Changing a minibinder against UPF0235 protein azo3464

Target, bacterial UPF0235 protein azo3464: MADWVREAADGSLTLTLHIQPGARQTGFAGLHGEAMKIRLAAPPVDGKANAALCAFLADFCEVPKSAVTLVSGETSRAKRVRVETKTPGLAGRLRALG

Starting binder: DIYEDGGYYYPKFTYDGYTVLYYFNNEPPFLVVKADDGWYFLTADEDTGEVNVWYADEFDGLENTDWEYVDKSDVKDLIDLFDRVMDYVQ

All structures and binding outcomes here were computed, and none was measured.

Variant 1. p.Phe41Ile + p.Thr43Val + p.Asp83Lys changed two strand positions and one helix position in the starting binder, which had no reliable pose to read contacts from. This form was predicted to grip the target more tightly and became the template, the best design so far. Ile41 packed on target Pro44 and Val43 on target Gly22 and Pro44, while Lys83 made no lasting contact. Branched, nonpolar side chains plausibly suited that proline surface, though no change was isolated.

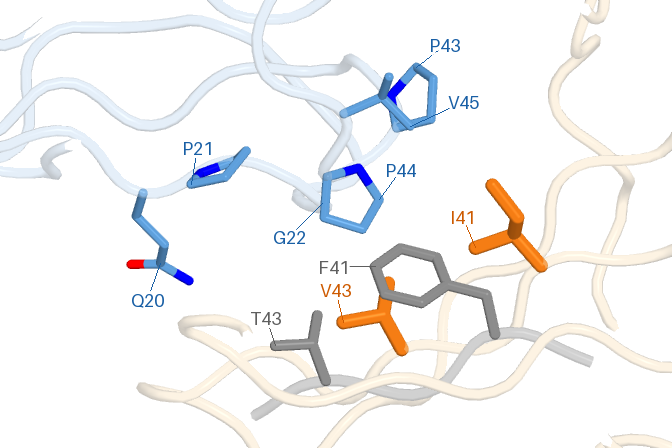
p.Phe41Ile + p.Thr43Val near target Gly22 and Pro44, with old side chains gray, new ones orange and target residues blue. These views use one predicted model apiece and draw its polar contacts as dashes; the text follows the consensus of the predictions, so the two can differ.

Variant 2. p.Trp54Gln replaced a strand residue that lay against target Gly22, Ala42 and Pro43. The short version: likely worse binding. No dependable pose remained, probably because polar glutamine was a poor cover for this nonpolar patch.

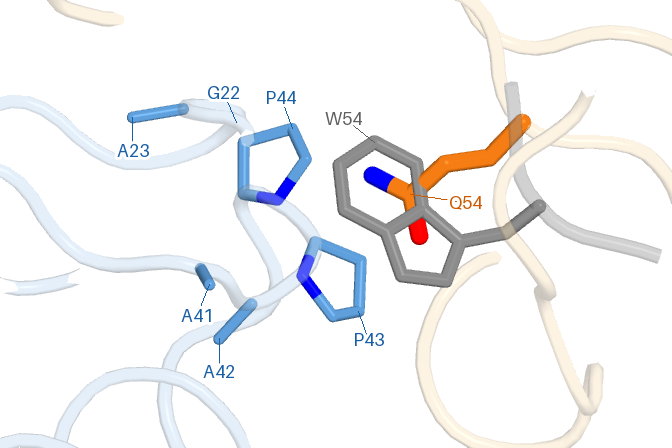
p.Trp54Gln beside target Gly22, Ala42 and Pro43.

Variant 3. In p.Glu27Thr + p.Phe30Gln + p.Glu46Ser, the binder gave up Glu27, which touched target Arg77; Phe30, which packed on target Pro44; and Glu46, which touched target Gln20 and formed salt bridges with target Lys37 and Arg77. Affinity was estimated to be far below the template's. The pose became uncertain, and the loss of charge pairing, ring packing or both could have been responsible.

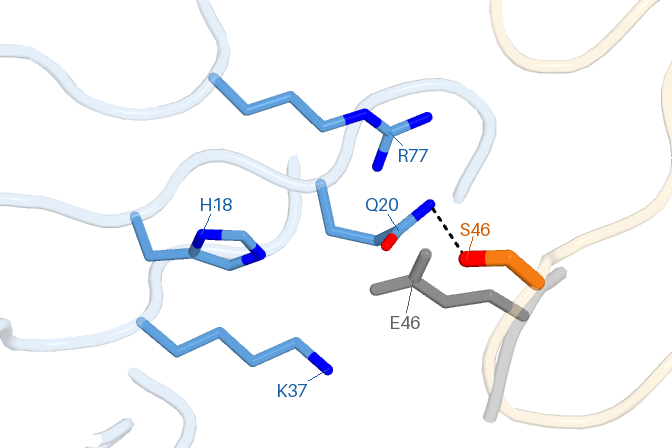
p.Glu46Ser with target Gln20, Lys37 and Arg77.

Variant 4. p.Pro11Leu + p.Ile41Phe + p.Val43Thr altered a binder proline with no steady contact and restored the starting residues at the two strand positions facing target Pro44. The binder ended up with worse predicted binding and no reliable pose. Since Lys83 was still present, this pointed to the Ile41 and Val43 pair as useful, although Leu11 clouded the comparison.

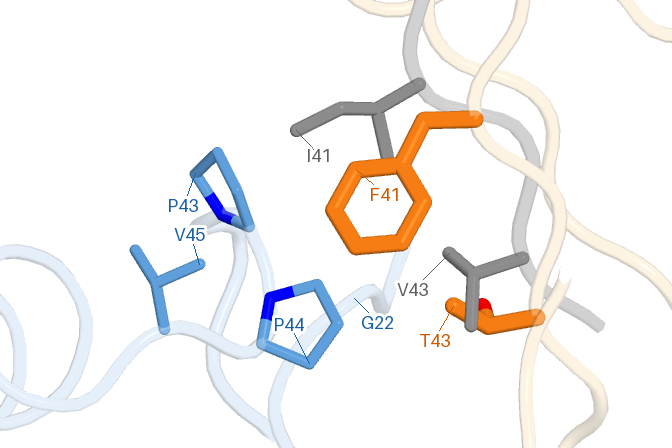
p.Ile41Phe + p.Val43Thr near target Gly22 and Pro44.

Variant 5. p.Asp45Met + p.Leu62Trp + p.Glu63Arg involved two parts of the binder. Strand residue Asp45 had bonded to target Gln20 and Arg39; loop residues Leu62 and Glu63 had packed on target Val45, with Glu63 also hydrogen bonding to the backbone of target Asp46 and Gly47. The prediction placed it below the template. The pose shifted: Arg63 paired with target Asp46, but Met45 had no steady partner, Trp62 only grazed the target, and binder Ile41 and Val43 left target Pro44. The new salt bridge apparently could not offset the losses.

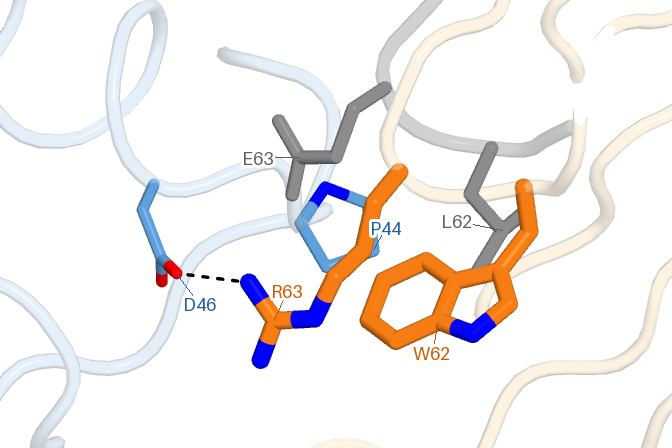
p.Leu62Trp + p.Glu63Arg near target Pro44 and Asp46, with the old binder overlaid on the new pose.

Variant 6. p.Glu27Met changed the loop residue resting on target Arg77. This form was modelled as gripping more tightly and became the template. Met27 packed on target Pro21 as well as Arg77, and binder Pro28 also reached Arg77. The added packing may have helped in this setting, but some contacts with target Gln20 and Gly22 disappeared, so the cause was not clear-cut.

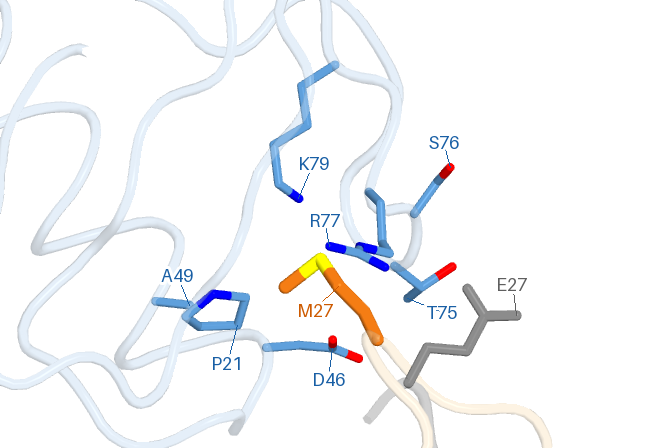
p.Glu27Met beside target Pro21 and Arg77.

Variant 7. p.Phe30Val + p.Ile41Val + p.Glu63Arg shrank two binder residues on target Pro44 and reversed the charge of Glu63, which bonded to the target backbone but sat near the like-charged target Asp46. In short, binding was likely worse. Both valines still reached Pro44, and Val41 added target Val45, but Arg63 merely brushed the target. Thinner packing or the lost hydrogen bonds may have outweighed any relief from repulsion.

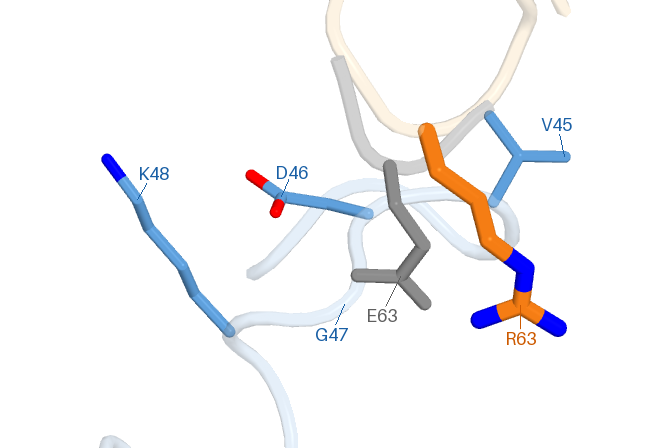
p.Glu63Arg near target Val45, Asp46 and Gly47.

Variant 8. p.Asp1Gly changed the binder's first residue, which had no regular target contact. Estimated affinity was close to the template's, which was kept. Glycine made no contact either, as expected away from the interface.

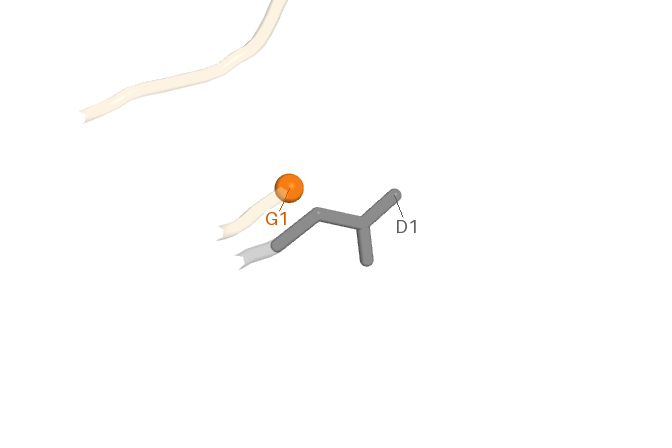
p.Asp1Gly, with no target residue close enough to draw.

Variant 9. p.Ile41Leu swapped a strand residue on target Pro44 for its isomer. The binder came out with far worse predicted binding. Leu41 still touched Pro44, while binder Pro28 lost target Pro21 and Arg77 and backbone hydrogen bonds appeared elsewhere. The contacts did not explain so large a drop. Isoleucine branches closer to the backbone, which may have suited the strand and the fit better.

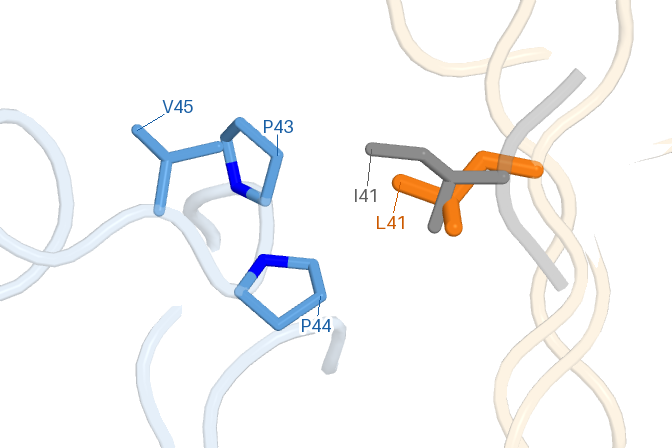
p.Ile41Leu against target Pro43, Pro44 and Val45.

Variant 10. p.Val43Asn + p.Ala44Ile + p.Asp45Ser rewrote a stretch of binder strand in which Val43 packed on target Pro44, Ala44 made a backbone hydrogen bond to target Gln20, and Asp45 paired with target Arg39. It was computed to fall far below the template. Asn43 kept the packing and bonded to the backbone of target Gly22, but Ile44 lost contact and Ser45 scarcely reached Gln20. Binder Glu46 also lost its backbone bond to Gln20. Loosening this polar anchor was a plausible cause.

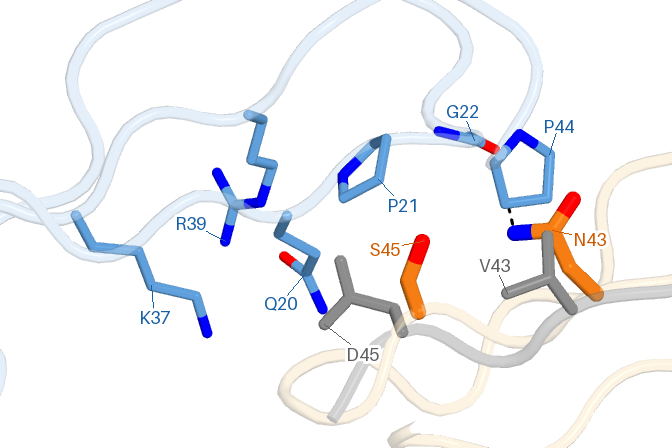
p.Val43Asn + p.Asp45Ser near target Gln20, Gly22, Arg39 and Pro44.

Variant 11. p.Trp54Leu removed a ring that covered target Gly22, Ala41, Ala42 and Pro43 and hydrogen bonded to the Gly22 backbone. This form was predicted to grip about as tightly, and the template stayed. Leu54 touched only Pro43, while binder Asn52 and Tyr69 made new contacts with Gly22. Taken with the glutamine result, this suggested that nonpolar character mattered more here than ring size.

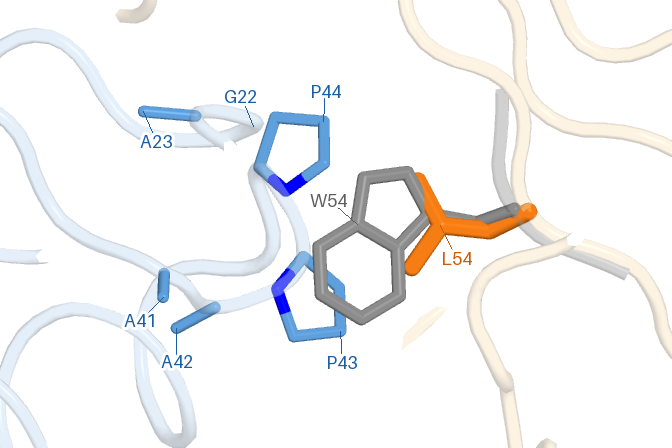
p.Trp54Leu beside target Gly22, Ala42 and Pro43.

Variant 12. p.Phe30Val + p.Glu63Tyr + p.Tyr69Phe changed binder residues that touched target Pro44, the target's Val45 to Gly47 stretch and target Arg24, respectively. The upshot was likely worse binding. Val30 and Phe69 kept their partners. Tyr63 packed on target Val45, Gly47 and Lys48 and made a backbone bond to Lys48, but lacked the glutamate's bonds to target Asp46 and Gly47. As in variant 7, losing Phe30, Glu63 or both was the probable cost.

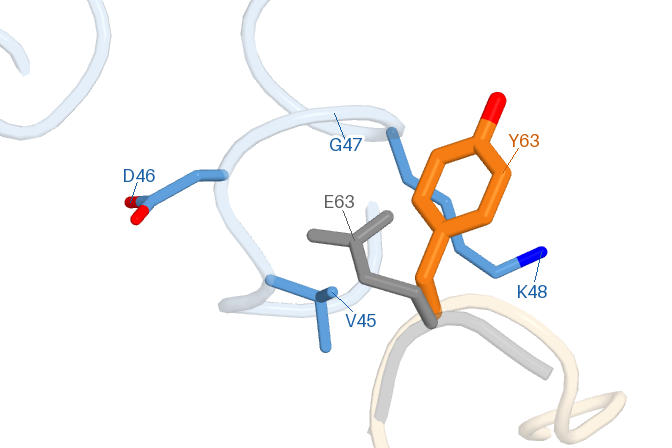
p.Glu63Tyr along target Val45, Gly47 and Lys48.

Variant 13. p.Met27Asp + p.Pro28Phe + p.Trp39Tyr replaced two binder loop residues on target Pro21 and Arg77, plus a strand residue with no steady contact. Affinity was estimated to be near the template's, so nothing was carried forward. Asp27 retained only Arg77, Phe28 kept both partners and added target Pro44, and Tyr39 stayed unengaged. The loop seemed tolerant, though a gain and a loss could have cancelled.

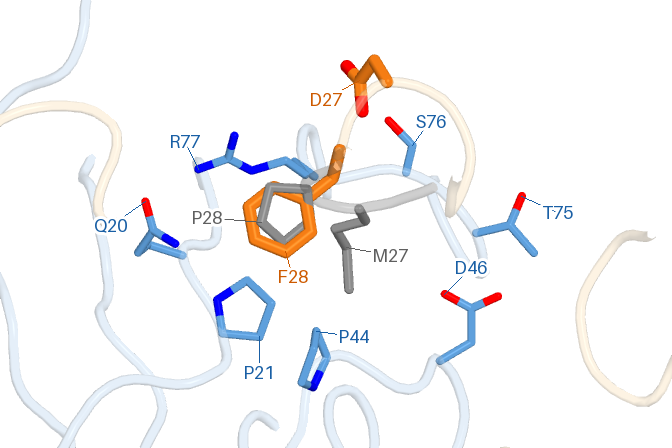
p.Met27Asp + p.Pro28Phe near target Pro21, Pro44 and Arg77.

Variant 14. p.Pro11Glu + p.Asn26Lys + p.Met27Glu changed two binder residues without lasting contacts and returned position 27, then on target Pro21 and Arg77, to glutamate. The binder ended up with better predicted binding and became the template. Lys26 formed a salt bridge with target Asp46, and binder Tyr8 gained hydrogen bonds to the same residue. Glu11 made no steady contact, Glu27 only skimmed Arg77, and binder Pro28 lost its packing. Engaging Asp46 was the likeliest benefit, though it was not tested alone.

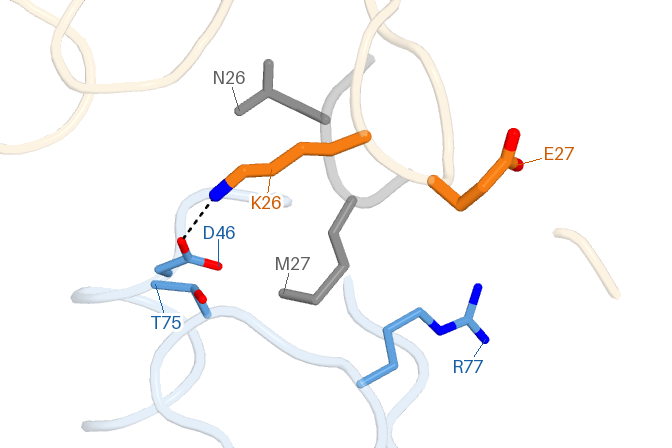
p.Asn26Lys + p.Met27Glu near target Asp46 and Arg77, with the old binder overlaid on the new pose.

Variant 15. p.Tyr23Ile altered a strand residue with no steady hold on the target. The prediction put it level with the template, which was retained. Ile23 made no contact either, and small rearrangements around target Asp46 and Lys48 had little apparent net effect.

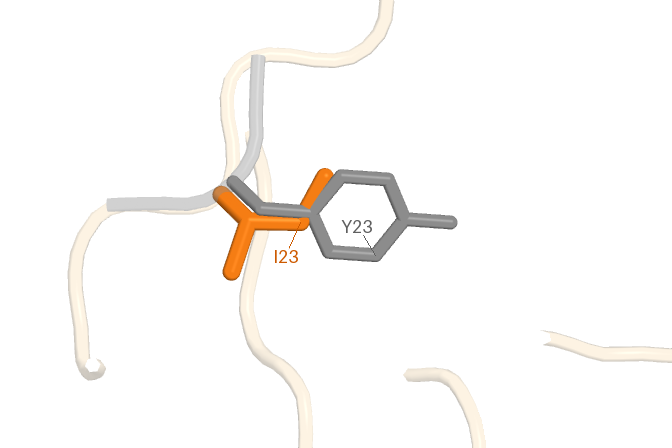
p.Tyr23Ile, with no target residue near enough to show.

Variant 16. p.Gly6Asp + p.Pro29Glu + p.Lys72His changed two unengaged loop residues and a helix lysine close to the like-charged target Arg24. This form was modelled as gripping just as tightly and was not adopted. Neither new acid found a partner, and His72 hardly touched Arg24, so that repulsion had probably cost little.

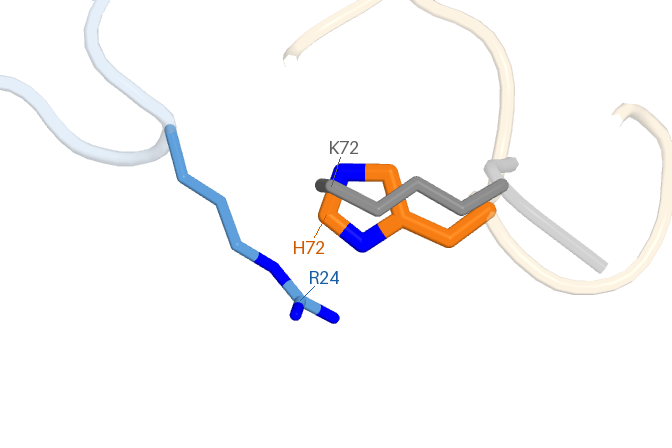
p.Lys72His beside target Arg24.

Variant 17. p.Lys26Asn + p.Asp45Tyr + p.Asn52Arg replaced the binder's partners for target Asp46, for target Gln20 and Arg39, and for the backbone of target Gly22. In brief, binding was likely far worse. No trustworthy pose emerged. Removing two salt-bridging residues while adding two bulky side chains could account for that, but the blame could not be divided.

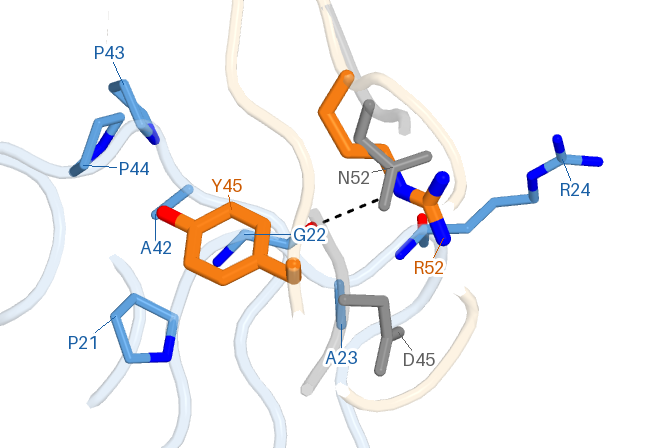
p.Asp45Tyr + p.Asn52Arg near target Gly22, Arg24 and Pro44.

Variant 18. p.Tyr69Glu replaced a loop residue hydrogen bonded to target Arg24. Estimated affinity was close to the template's, and the change was not kept. Glu69 formed no salt bridge with Arg24 and only grazed target Ala41, while binder Ile41 and Trp67 gained packing on target Pro43 and Lys48, respectively. The tyrosine's bond appeared dispensable.

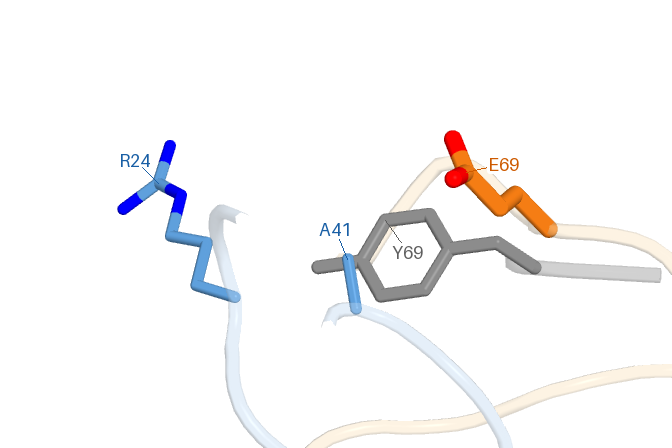
p.Tyr69Glu near target Arg24 and Ala41.

The best design overall was variant 14, with a confidently modelled interface and far better predicted binding than the start. It carried p.Pro11Glu + p.Asn26Lys + p.Phe41Ile + p.Thr43Val + p.Asp83Lys.

Final binder: DIYEDGGYYYEKFTYDGYTVLYYFNKEPPFLVVKADDGWYILVADEDTGEVNVWYADEFDGLENTDWEYVDKSDVKDLIDLFKRVMDYVQ

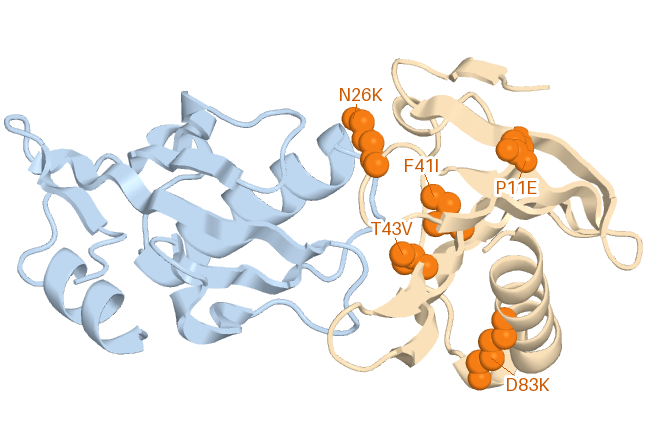
The final complex, with the target pale blue, the binder pale orange and side chains that differ from the start as orange spheres.

The predictions favored nonpolar cover for the target's Gly22 and Ala42 to Val45 surface. Binder Phe30, Ile41 and Val43 met target Pro44, binder Trp54 and Trp67 met target Pro43, and binder Leu62 met target Val45. The clearest single-change evidence was for isoleucine over leucine at binder position 41, and for tryptophan or leucine over glutamine at 54.

Around that patch, they favored complementary charges and hydrogen bonds. Binder Asp45, Glu46 and Asp47 faced target Lys37, Arg39 and Arg77, and binder Glu50 paired with target Arg24. Binder Lys26 and Tyr8 held target Asp46, while binder Asn52 and Glu63 bonded to the target's backbone.

The models argued against replacing binder Phe30, Asp45 or Glu63: every variant that did so fared worse, although each carried other changes too. Binder positions 1, 23, 69 and 72 tolerated the changes tried, and 27 accepted several side chains. Removing a nearby like charge brought no predicted gain in these variants, and new contacts were a poor guide when established ones were lost with them.